Q: The target is a bacterial DUF2853 family protein.

Target sequence: MSKRDDLIAKYADDLKNKCGMTPDMDLLTKVTIGCGPSIYNDDASTVAGSQASELETVKNNFLMKKLGLADGPQLMDGINSVIETYGKSERSKYRAVVYYMLTKHFGKESTYG

Starting nanobody: EVQLVESGGGLVKPGGSLRLSCAASGFTVSTRLMFWFRQAPGKEREFVSAIFEDGDIFYADSVKGRFTISRDNAKNSLYLQMNSLRAEDTAVYYCVTVDSEGRKSKVYWGQGTLVTVSS

Computed backbone of the complex, before any changes:
Amino acid sequence: MSKRDDLIAKYADDLKNKCGMTPDMDLLTKVTIGCGPSIYNDDASTVAGSQASELETVKNNFLMKKLGLADGPQLMDGINSVIETYGKSERSKYRAVVYYMLTKHFGKESTYG
Amino acid sequence: EVQLVESGGGLVKPGGSLRLSCAASGFTVSTRLMFWFRQAPGKEREFVSAIFEDGDIFYADSVKGRFTISRDNAKNSLYLQMNSLRAEDTAVYYCVTVDSEGRKSKVYWGQGTLVTVSS
């Protein structure tokens, strides 16, 4: 199992160099912790971006349940925007990076204190 | 071959200061994201500070206002100036970088330098 610190370093690099964002390292760390032990599993730690059922899970389990957002078309619009920013051709998108970007997109940083 | 060699650790009293150095080889420090991490005895490693390629800097809340990260491109080195040291700053401090080529990012760690803050 990869150490969380190695993963946070990789996530920060992806945010800066693939997503064009300068990461807030405190928020990134909290988002990564919030993803739990799934970050150590290659399949569970990534979002394919091309599977509608996976994106619906992000909407329901993260945006609605964790961030407390009300259902509506803006949720999937935000997910699609984040996926496009990360890059359609990037086949393995880190879940923690996607969640970080969504937290910023919807202004829900306060969820992480 | 990427190598990171930390130095400057030692024993210091609370309230004191130390400056850690990390000599890098195999890459230019200004071209990569650079970190300091630390590991206290019996604890997991934790983030301390980062400096990005473009010069943006971040600190862990526990060290803000006391620690300053910097780099010197002429010496190809990363630094951590640590002021107002506290007992809880006692740890092995690691210099870290990420090599992002395509899909296979690789993280490099130095061997670490021990900082002990004790009265």
């Amino acid at each position: 199992m990869s150490k969380r610190d190695d993963l946070i370093a990789k996530y920060a690099d992806d945010l800066k160099n693939k997503c064009g964002m300068t990461p807030d390292m405190d928020l990134l760390t909290k988002v990564t912790i919030g993803c739990g032990p799934s970050i150590y599993n290659d399949d569970a730690s990534t979002v394919a971006g091309s599977q509608a059922s996976e994106l619906e899970t992000v909407k329901n389990n993260f945006l609605m349940k964790k961030l407390g957002l009300a259902d509506g078309p803006q949720l999937m619009d935000g997910i699609n925007s984040v996926i496009e920013t990360y890059g359609k051709s990037e086949r393995s998108k880190y879940r923690a990076v996607v969640y970080y970007m969504l937290t910023k997109h919807f202004g829900k940083e306060s969820t992480y204190g | 071959e990427v190598q990171l060699v930390e130095s400057g650790g030692g024993l210091v009293k609370p309230g004191g200061s130390l400056r850690l150095s990390c000599a890098a080889s195999g890459f230019t420090v200004s071209t990569r994201l650079m970190f300091w991490f630390r590991q206290a005895p019996g604890k997991e490693r934790e983030f301390v500070s980062a400096i990005f390629e473009d010069g943006d800097i971040f600190y862990a809340d526990s060290v803000k206002g006391r620690f300053t990260i910097s780099r010197d491109n002429a010496k190809n080195s990363l630094y951590l100036q640590m002021n107002s040291l506290r007992a809880e700053d006692t740890a092995v401090y690691y210099c870290v970088t990420v090599d992002s080529e395509g899909r296979k990012s690789k993280v490099y760690w130095g061997q670490g330098t021990l900082v002990t803050v004790s009265s």

A: All structures and outcomes here are computed rather than measured, with each substitution's effect inferred from how a structure prediction rates the interface.

Q: What does S105T do in the binder's CDR3?

A: Predicted affinity falls. Binder S105 rests against target K10, whereas the threonine variant cannot be placed reliably on the target. The added methyl group may be hard to accommodate there. The starting design remains the running best.

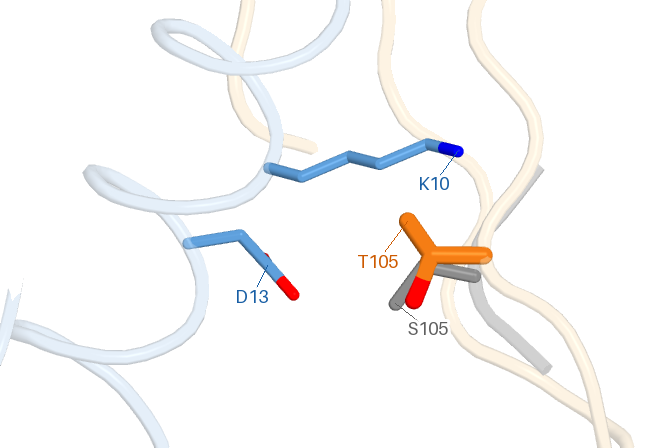
Binder S105T with target K10 and D13; close-ups show the old side chain in gray, the new one in orange and target residues in blue. Dashes in these pictures mark polar contacts in a single prediction; the text counts only contacts that most of the models share.

Q: And R103D, in the same loop?

A: It is predicted to destabilize the complex. Binder R103 lies against target R91, bringing positive charges together, so an aspartate might seem a better partner. Yet the variant has no dependable binding geometry, and the contacts do not explain why. Arginine stays.

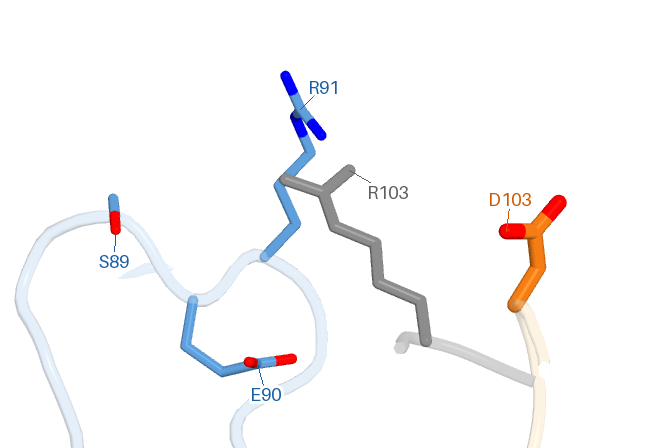
Binder R103D with target S89, E90 and R91.

Q: What about L33I in CDR1?

A: The modelled interaction gets stronger. Leucine touches target A12 and D13, while isoleucine touches D13 and K16, further along that helix. Binder F52 also gains contact with target T22, and binder F58 with target D26. Branching closer to the backbone may help neighbouring CDR2 settle onto the target. This variant becomes the running best.

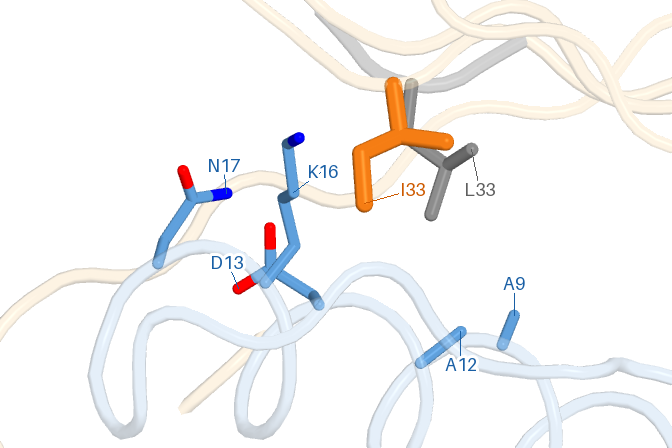
Binder L33I with target A9, A12, D13, K16 and N17.

Q: How do S100T and R103G fare together in CDR3?

A: The pair underperforms in silico and is dropped. Binder position 100 keeps its hydrogen bond to target D13, and position 103 has no consistent partner before or after. Binder R45 and W109 pick up target M1, but the backbone hydrogen bond between binder S105 and target K10 disappears. The loop may shift, though neither substitution can be blamed alone.

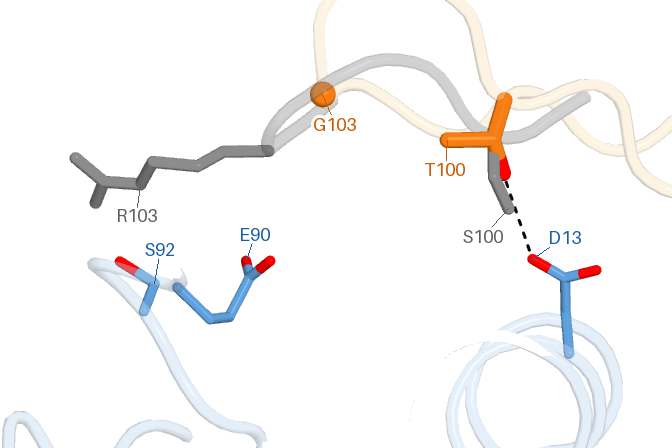
Binder S100T and R103G with target D13, E90 and S92.

Q: What happens with V107N, further along CDR3?

A: Predicted affinity falls sharply, so valine stays. Binder V107 nestles against target D6 and K10, a helical turn apart, and asparagine leaves no convincing arrangement of the complex. A polar amide is probably a poor replacement for a compact hydrophobic group lying along the carbon portions of those side chains.

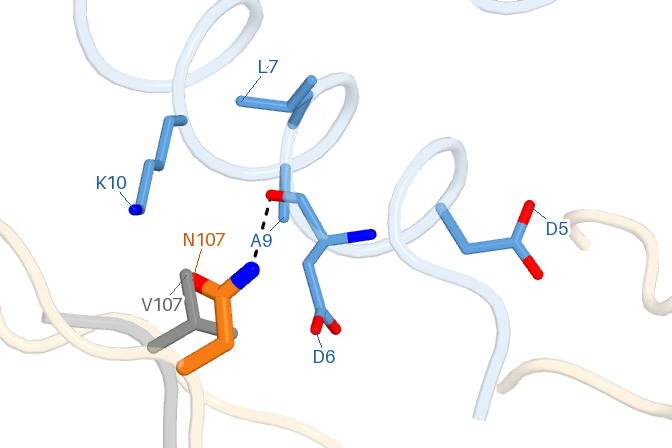
Binder V107N with target D5, D6, L7, A9 and K10.

Q: And F35M in CDR1?

A: It is predicted to be tolerated, with essentially no change. The binder's phenylalanine covers target A9 and A12, while methionine reaches only A9. Binder I33 loses target K16, and binder R45 gains target D5. A flexible hydrophobic side chain seems adequate over this alanine patch, but the running best keeps phenylalanine.

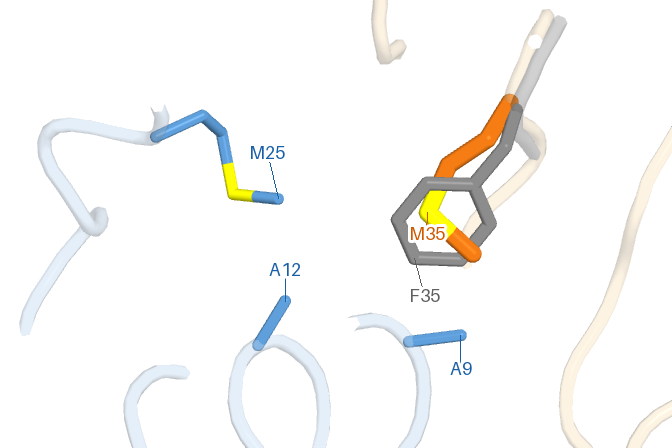
Binder F35M with target A9, A12 and M25.

Q: What does S105T do now that the binder carries I33?

A: The modelled interaction again gets weaker. Serine both leans on target K10 and forms a backbone hydrogen bond with it. Threonine preserves the packing but loses the bond, suggesting that its branched side chain nudges CDR3 out of position. Serine is retained.

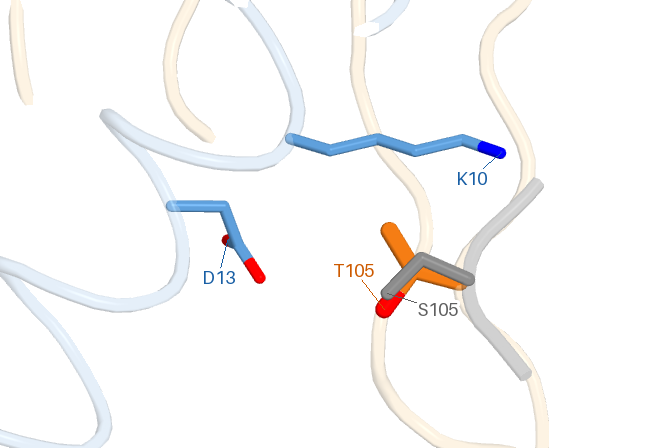
Binder S105T, in the I33 background, with target K10 and D13.

Q: How about F35Y?

A: That is predicted to be severely damaging. The binder's phenylalanine lies over target A9 and A12, but with tyrosine the binding geometry becomes uncertain. Alanine side chains offer a hydroxyl no hydrogen-bonding partner, so the extra group may be crowded or buried unsatisfied. The running best is unchanged.

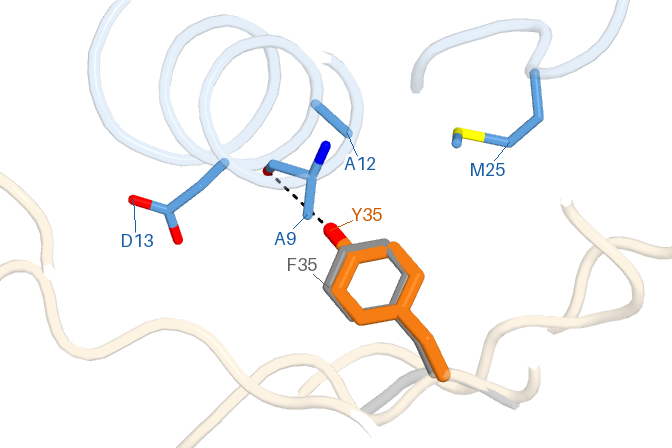
Binder F35Y with target A9, A12, D13 and M25.

Q: What does R103S do by itself?

A: It underperforms badly in silico, yielding no trustworthy placement on the target. Binder R103 has no persistent target contact in the running best, so the contacts leave this result unexplained. Arginine is kept.

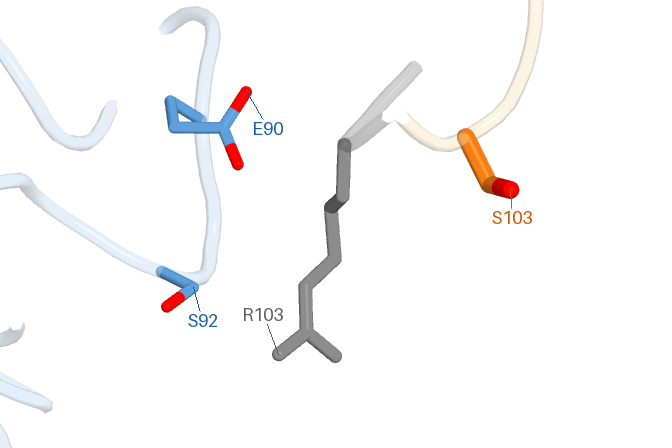
Binder R103S with target E90 and S92, the variant laid onto the earlier design's pose.

Q: And S105E?

A: Predicted affinity falls steeply. Glutamate could in principle pair with target K10, but the serine's packing and backbone hydrogen bond there give way to a poorly defined complex. Taken with the threonine results, this suggests that the site has little spare room, and nearby target D13 and D14 may also repel an acid. Serine stays.

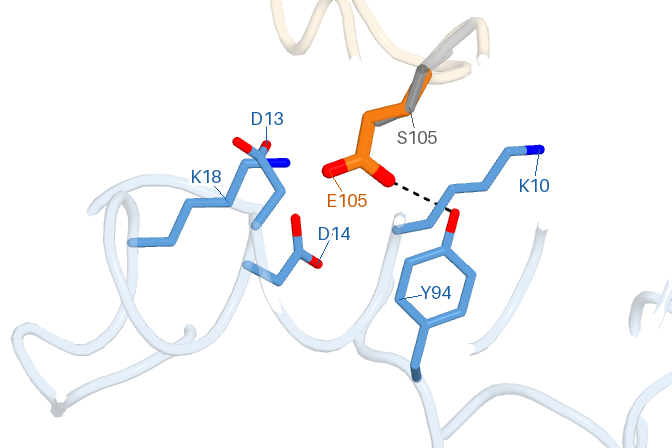
Binder S105E with target K10, D13, D14, K18 and Y94.

Q: What comes of combining E53Q in CDR2 with G102N in CDR3?

A: Together they are predicted to stabilize the complex, and both enter the running best. Binder E53 hydrogen-bonds to target N17 but sits near the similarly charged target D13. Glutamine keeps the bond and sheds the charge. Binder position 102 makes no lasting contact as either residue. Relief of repulsion is a plausible reason, although no variant separates the two substitutions.

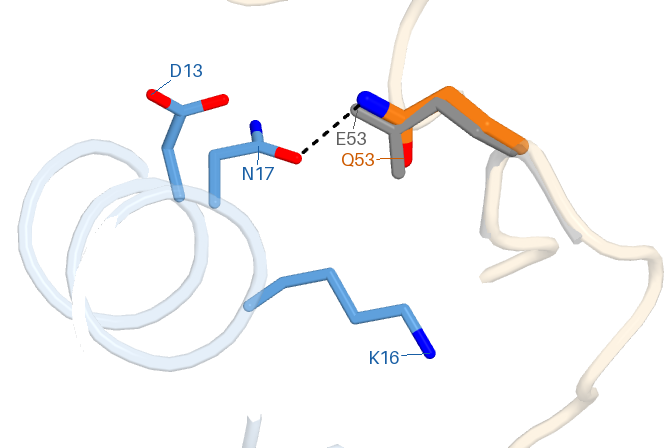
Binder E53Q with target D13, K16 and N17.

Q: What about F58Q in CDR2?

A: Predicted affinity rises. The binder's phenylalanine lies across target D24, M25 and D26, where a loop runs into a helix. Glutamine instead fits against target P23 and M25 and hydrogen-bonds to the M25 backbone. An amide may suit this spot because it can engage main-chain atoms in a way the ring cannot. Q58 is carried forward.

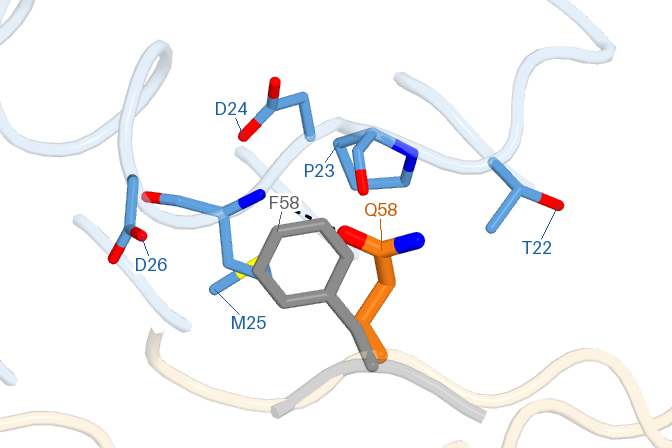
Binder F58Q with target T22, P23, D24, M25 and D26.

Q: And Q58D at that same position?

A: The modelled interaction gets much weaker, and no reliable pose emerges. Aspartate is shorter than glutamine and lacks its hydrogen-bond donor, so it may fail to reproduce the contacts with target P23 and M25. It also brings negative charge toward target D24 and D26. Glutamine remains.

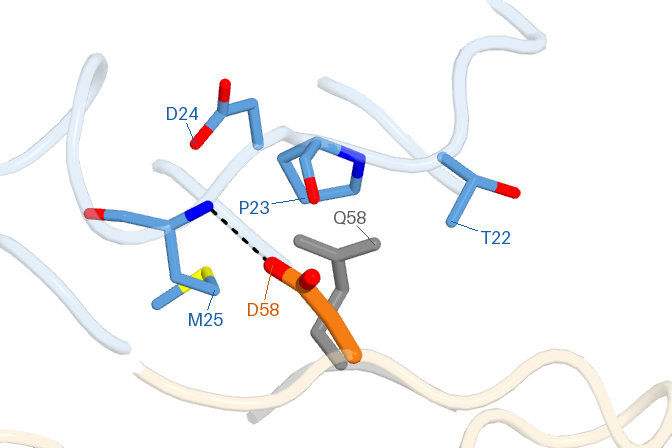
Binder Q58D with target T22, P23, D24 and M25.

Q: How does the variant with F35Y and V107E do?

A: It is predicted to destabilize the complex greatly and is set aside. In the running best, binder F35 covers target A9 and A12, and binder V107 meets target D6, A9 and K10. The variant's placement is too uncertain to read contacts from. Both substitutions add polarity against one helix face, but since F35Y alone was already very damaging in an earlier prediction, the glutamate's share is unknown.

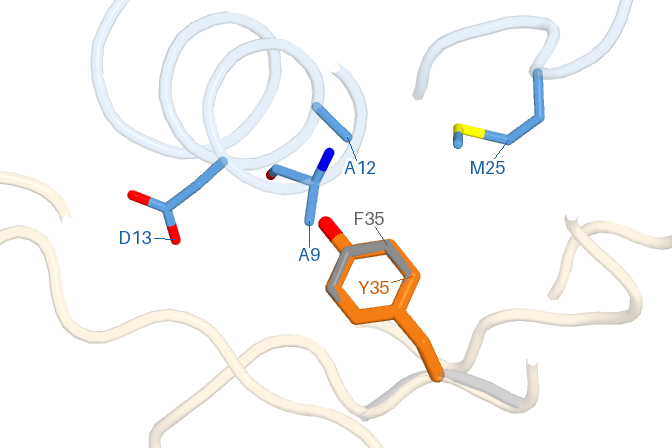
Binder F35Y with target A9, A12, D13 and M25, the variant laid onto the earlier design's pose.

Q: What about D56N in CDR2 along with R103L?

A: This combination underperforms the running best in silico and is not kept. Binder D56 forms a salt bridge with target K16 and a hydrogen bond with target T22, while asparagine only grazes them. Binder L103 just brushes target R91. Binder Q58 trades its packing against target P23 for a hydrogen bond to that residue's backbone, binder D61 loses a backbone hydrogen bond with target D26, and binder W109 leaves target M1. Losing the salt bridge may matter, but so may replacing the arginine.

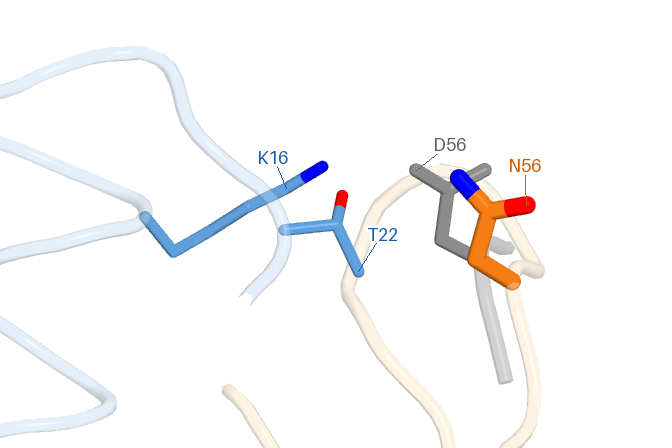
Binder D56N with target K16 and T22.

Q: And F35L?

A: Predicted affinity holds about level. Leucine only skims target A9, where phenylalanine covers both A9 and A12. Meanwhile binder I33 shifts from target K16 to A12, perhaps compensating. As with methionine, a smaller nonpolar residue seems acceptable without offering an advantage, so F35 stays.

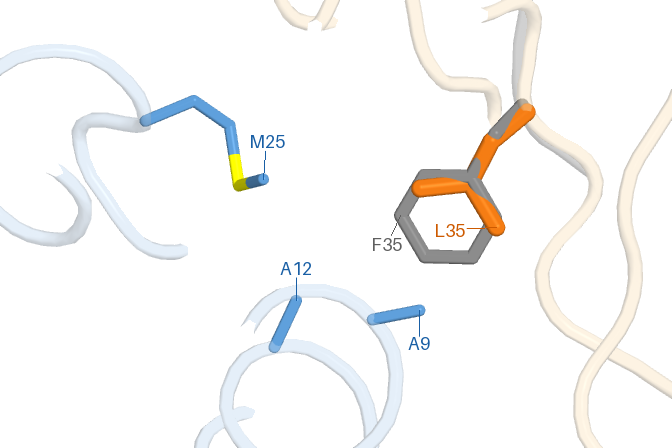
Binder F35L with target A9, A12 and M25.

Q: What does V107D do?

A: It is predicted to be highly damaging. Aspartate still touches target K10 and even forms a salt bridge with it, but gives up valine's packing against target D6 and A9 and puts a negative charge beside D6. Binder W109 also shifts its packing from target M1 to D6. The salt bridge apparently cannot repay the repulsion and lost hydrophobic fit, and valine is retained.

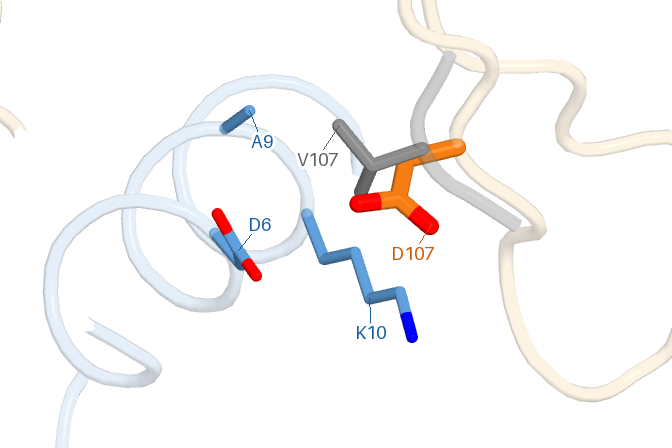
Binder V107D with target D6, A9 and K10.

Q: And the opposite charge, V107K?

A: The modelled interaction gets weaker, so the running best stands. Lysine holds none of valine's contacts with target D6, A9 and K10. Binder R103 now forms salt bridges with target D14 and E90, while sitting near the positive target K18, but binder I33 loses its packing against target K16, as does binder S105 against target K10. The binder seems to shift without valine, which fits a preference for nonpolar packing over either charge.

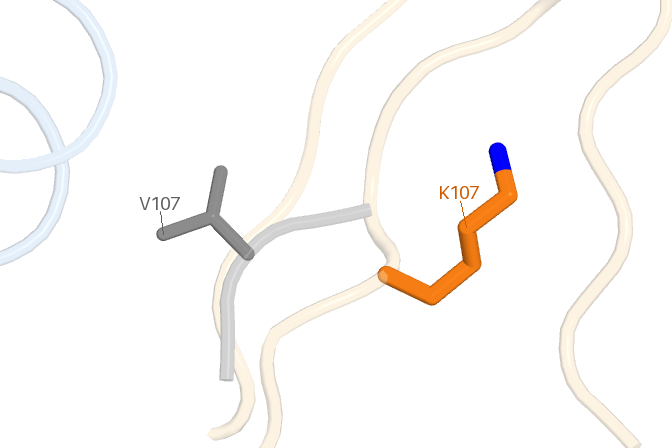
Binder V107K, with the old binder laid onto the new pose and no target residue near enough to draw.

Q: Which design comes out best overall?

A: The one carrying L33I, E53Q, F58Q and G102N, numbered sequentially along the chain rather than by an antibody scheme. It far outperforms the start in silico, and its interface is predicted with confidence.

Its sequence is: EVQLVESGGGLVKPGGSLRLSCAASGFTVSTRIMFWFRQAPGKEREFVSAIFQDGDIQYADSVKGRFTISRDNAKNSLYLQMNSLRAEDTAVYYCVTVDSENRKSKVYWGQGTLVTVSS

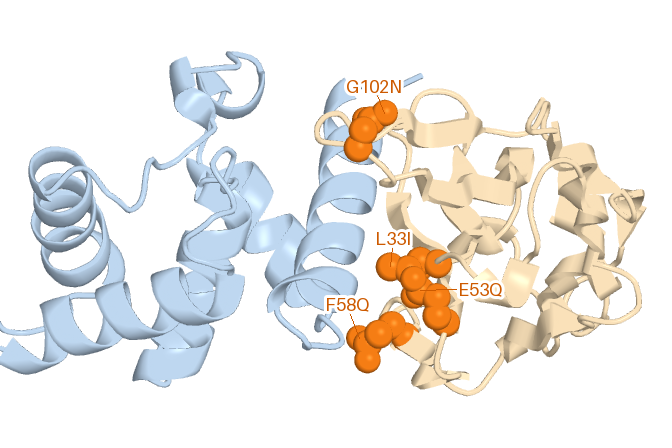
The whole final complex, with the target in pale blue, the binder in pale orange and the side chains that differ from the start as orange spheres.

Q: What does this target want from a binder?

A: The predictions favor nonpolar packing along the target helix from D5 to N17, supplied by binder I33, F35, F37, V98, V107 and W109. Isoleucine is preferred to leucine at binder position 33, and valine to the polar or charged residues tried at 107. Position 35 accepts phenylalanine, methionine or leucine. Small polar residues complete this face, with binder S100 hydrogen-bonding to target D13 and binder S105 fitting against target K10.

In CDR2, they favor acids that have a positive partner, as binder D54 and D56 do in target K16, although neither is varied alone. Near the target's own acids they favor neutral amides: binder Q53 bonds to target N17, and binder Q58 to the backbone of target M25.

On the binder, the predictions argue against tyrosine at 35, threonine or glutamate at 105, and aspartate at 58 or 107. They also favor keeping R103, since every variant that replaces it does worse, even though its contacts do not reveal why.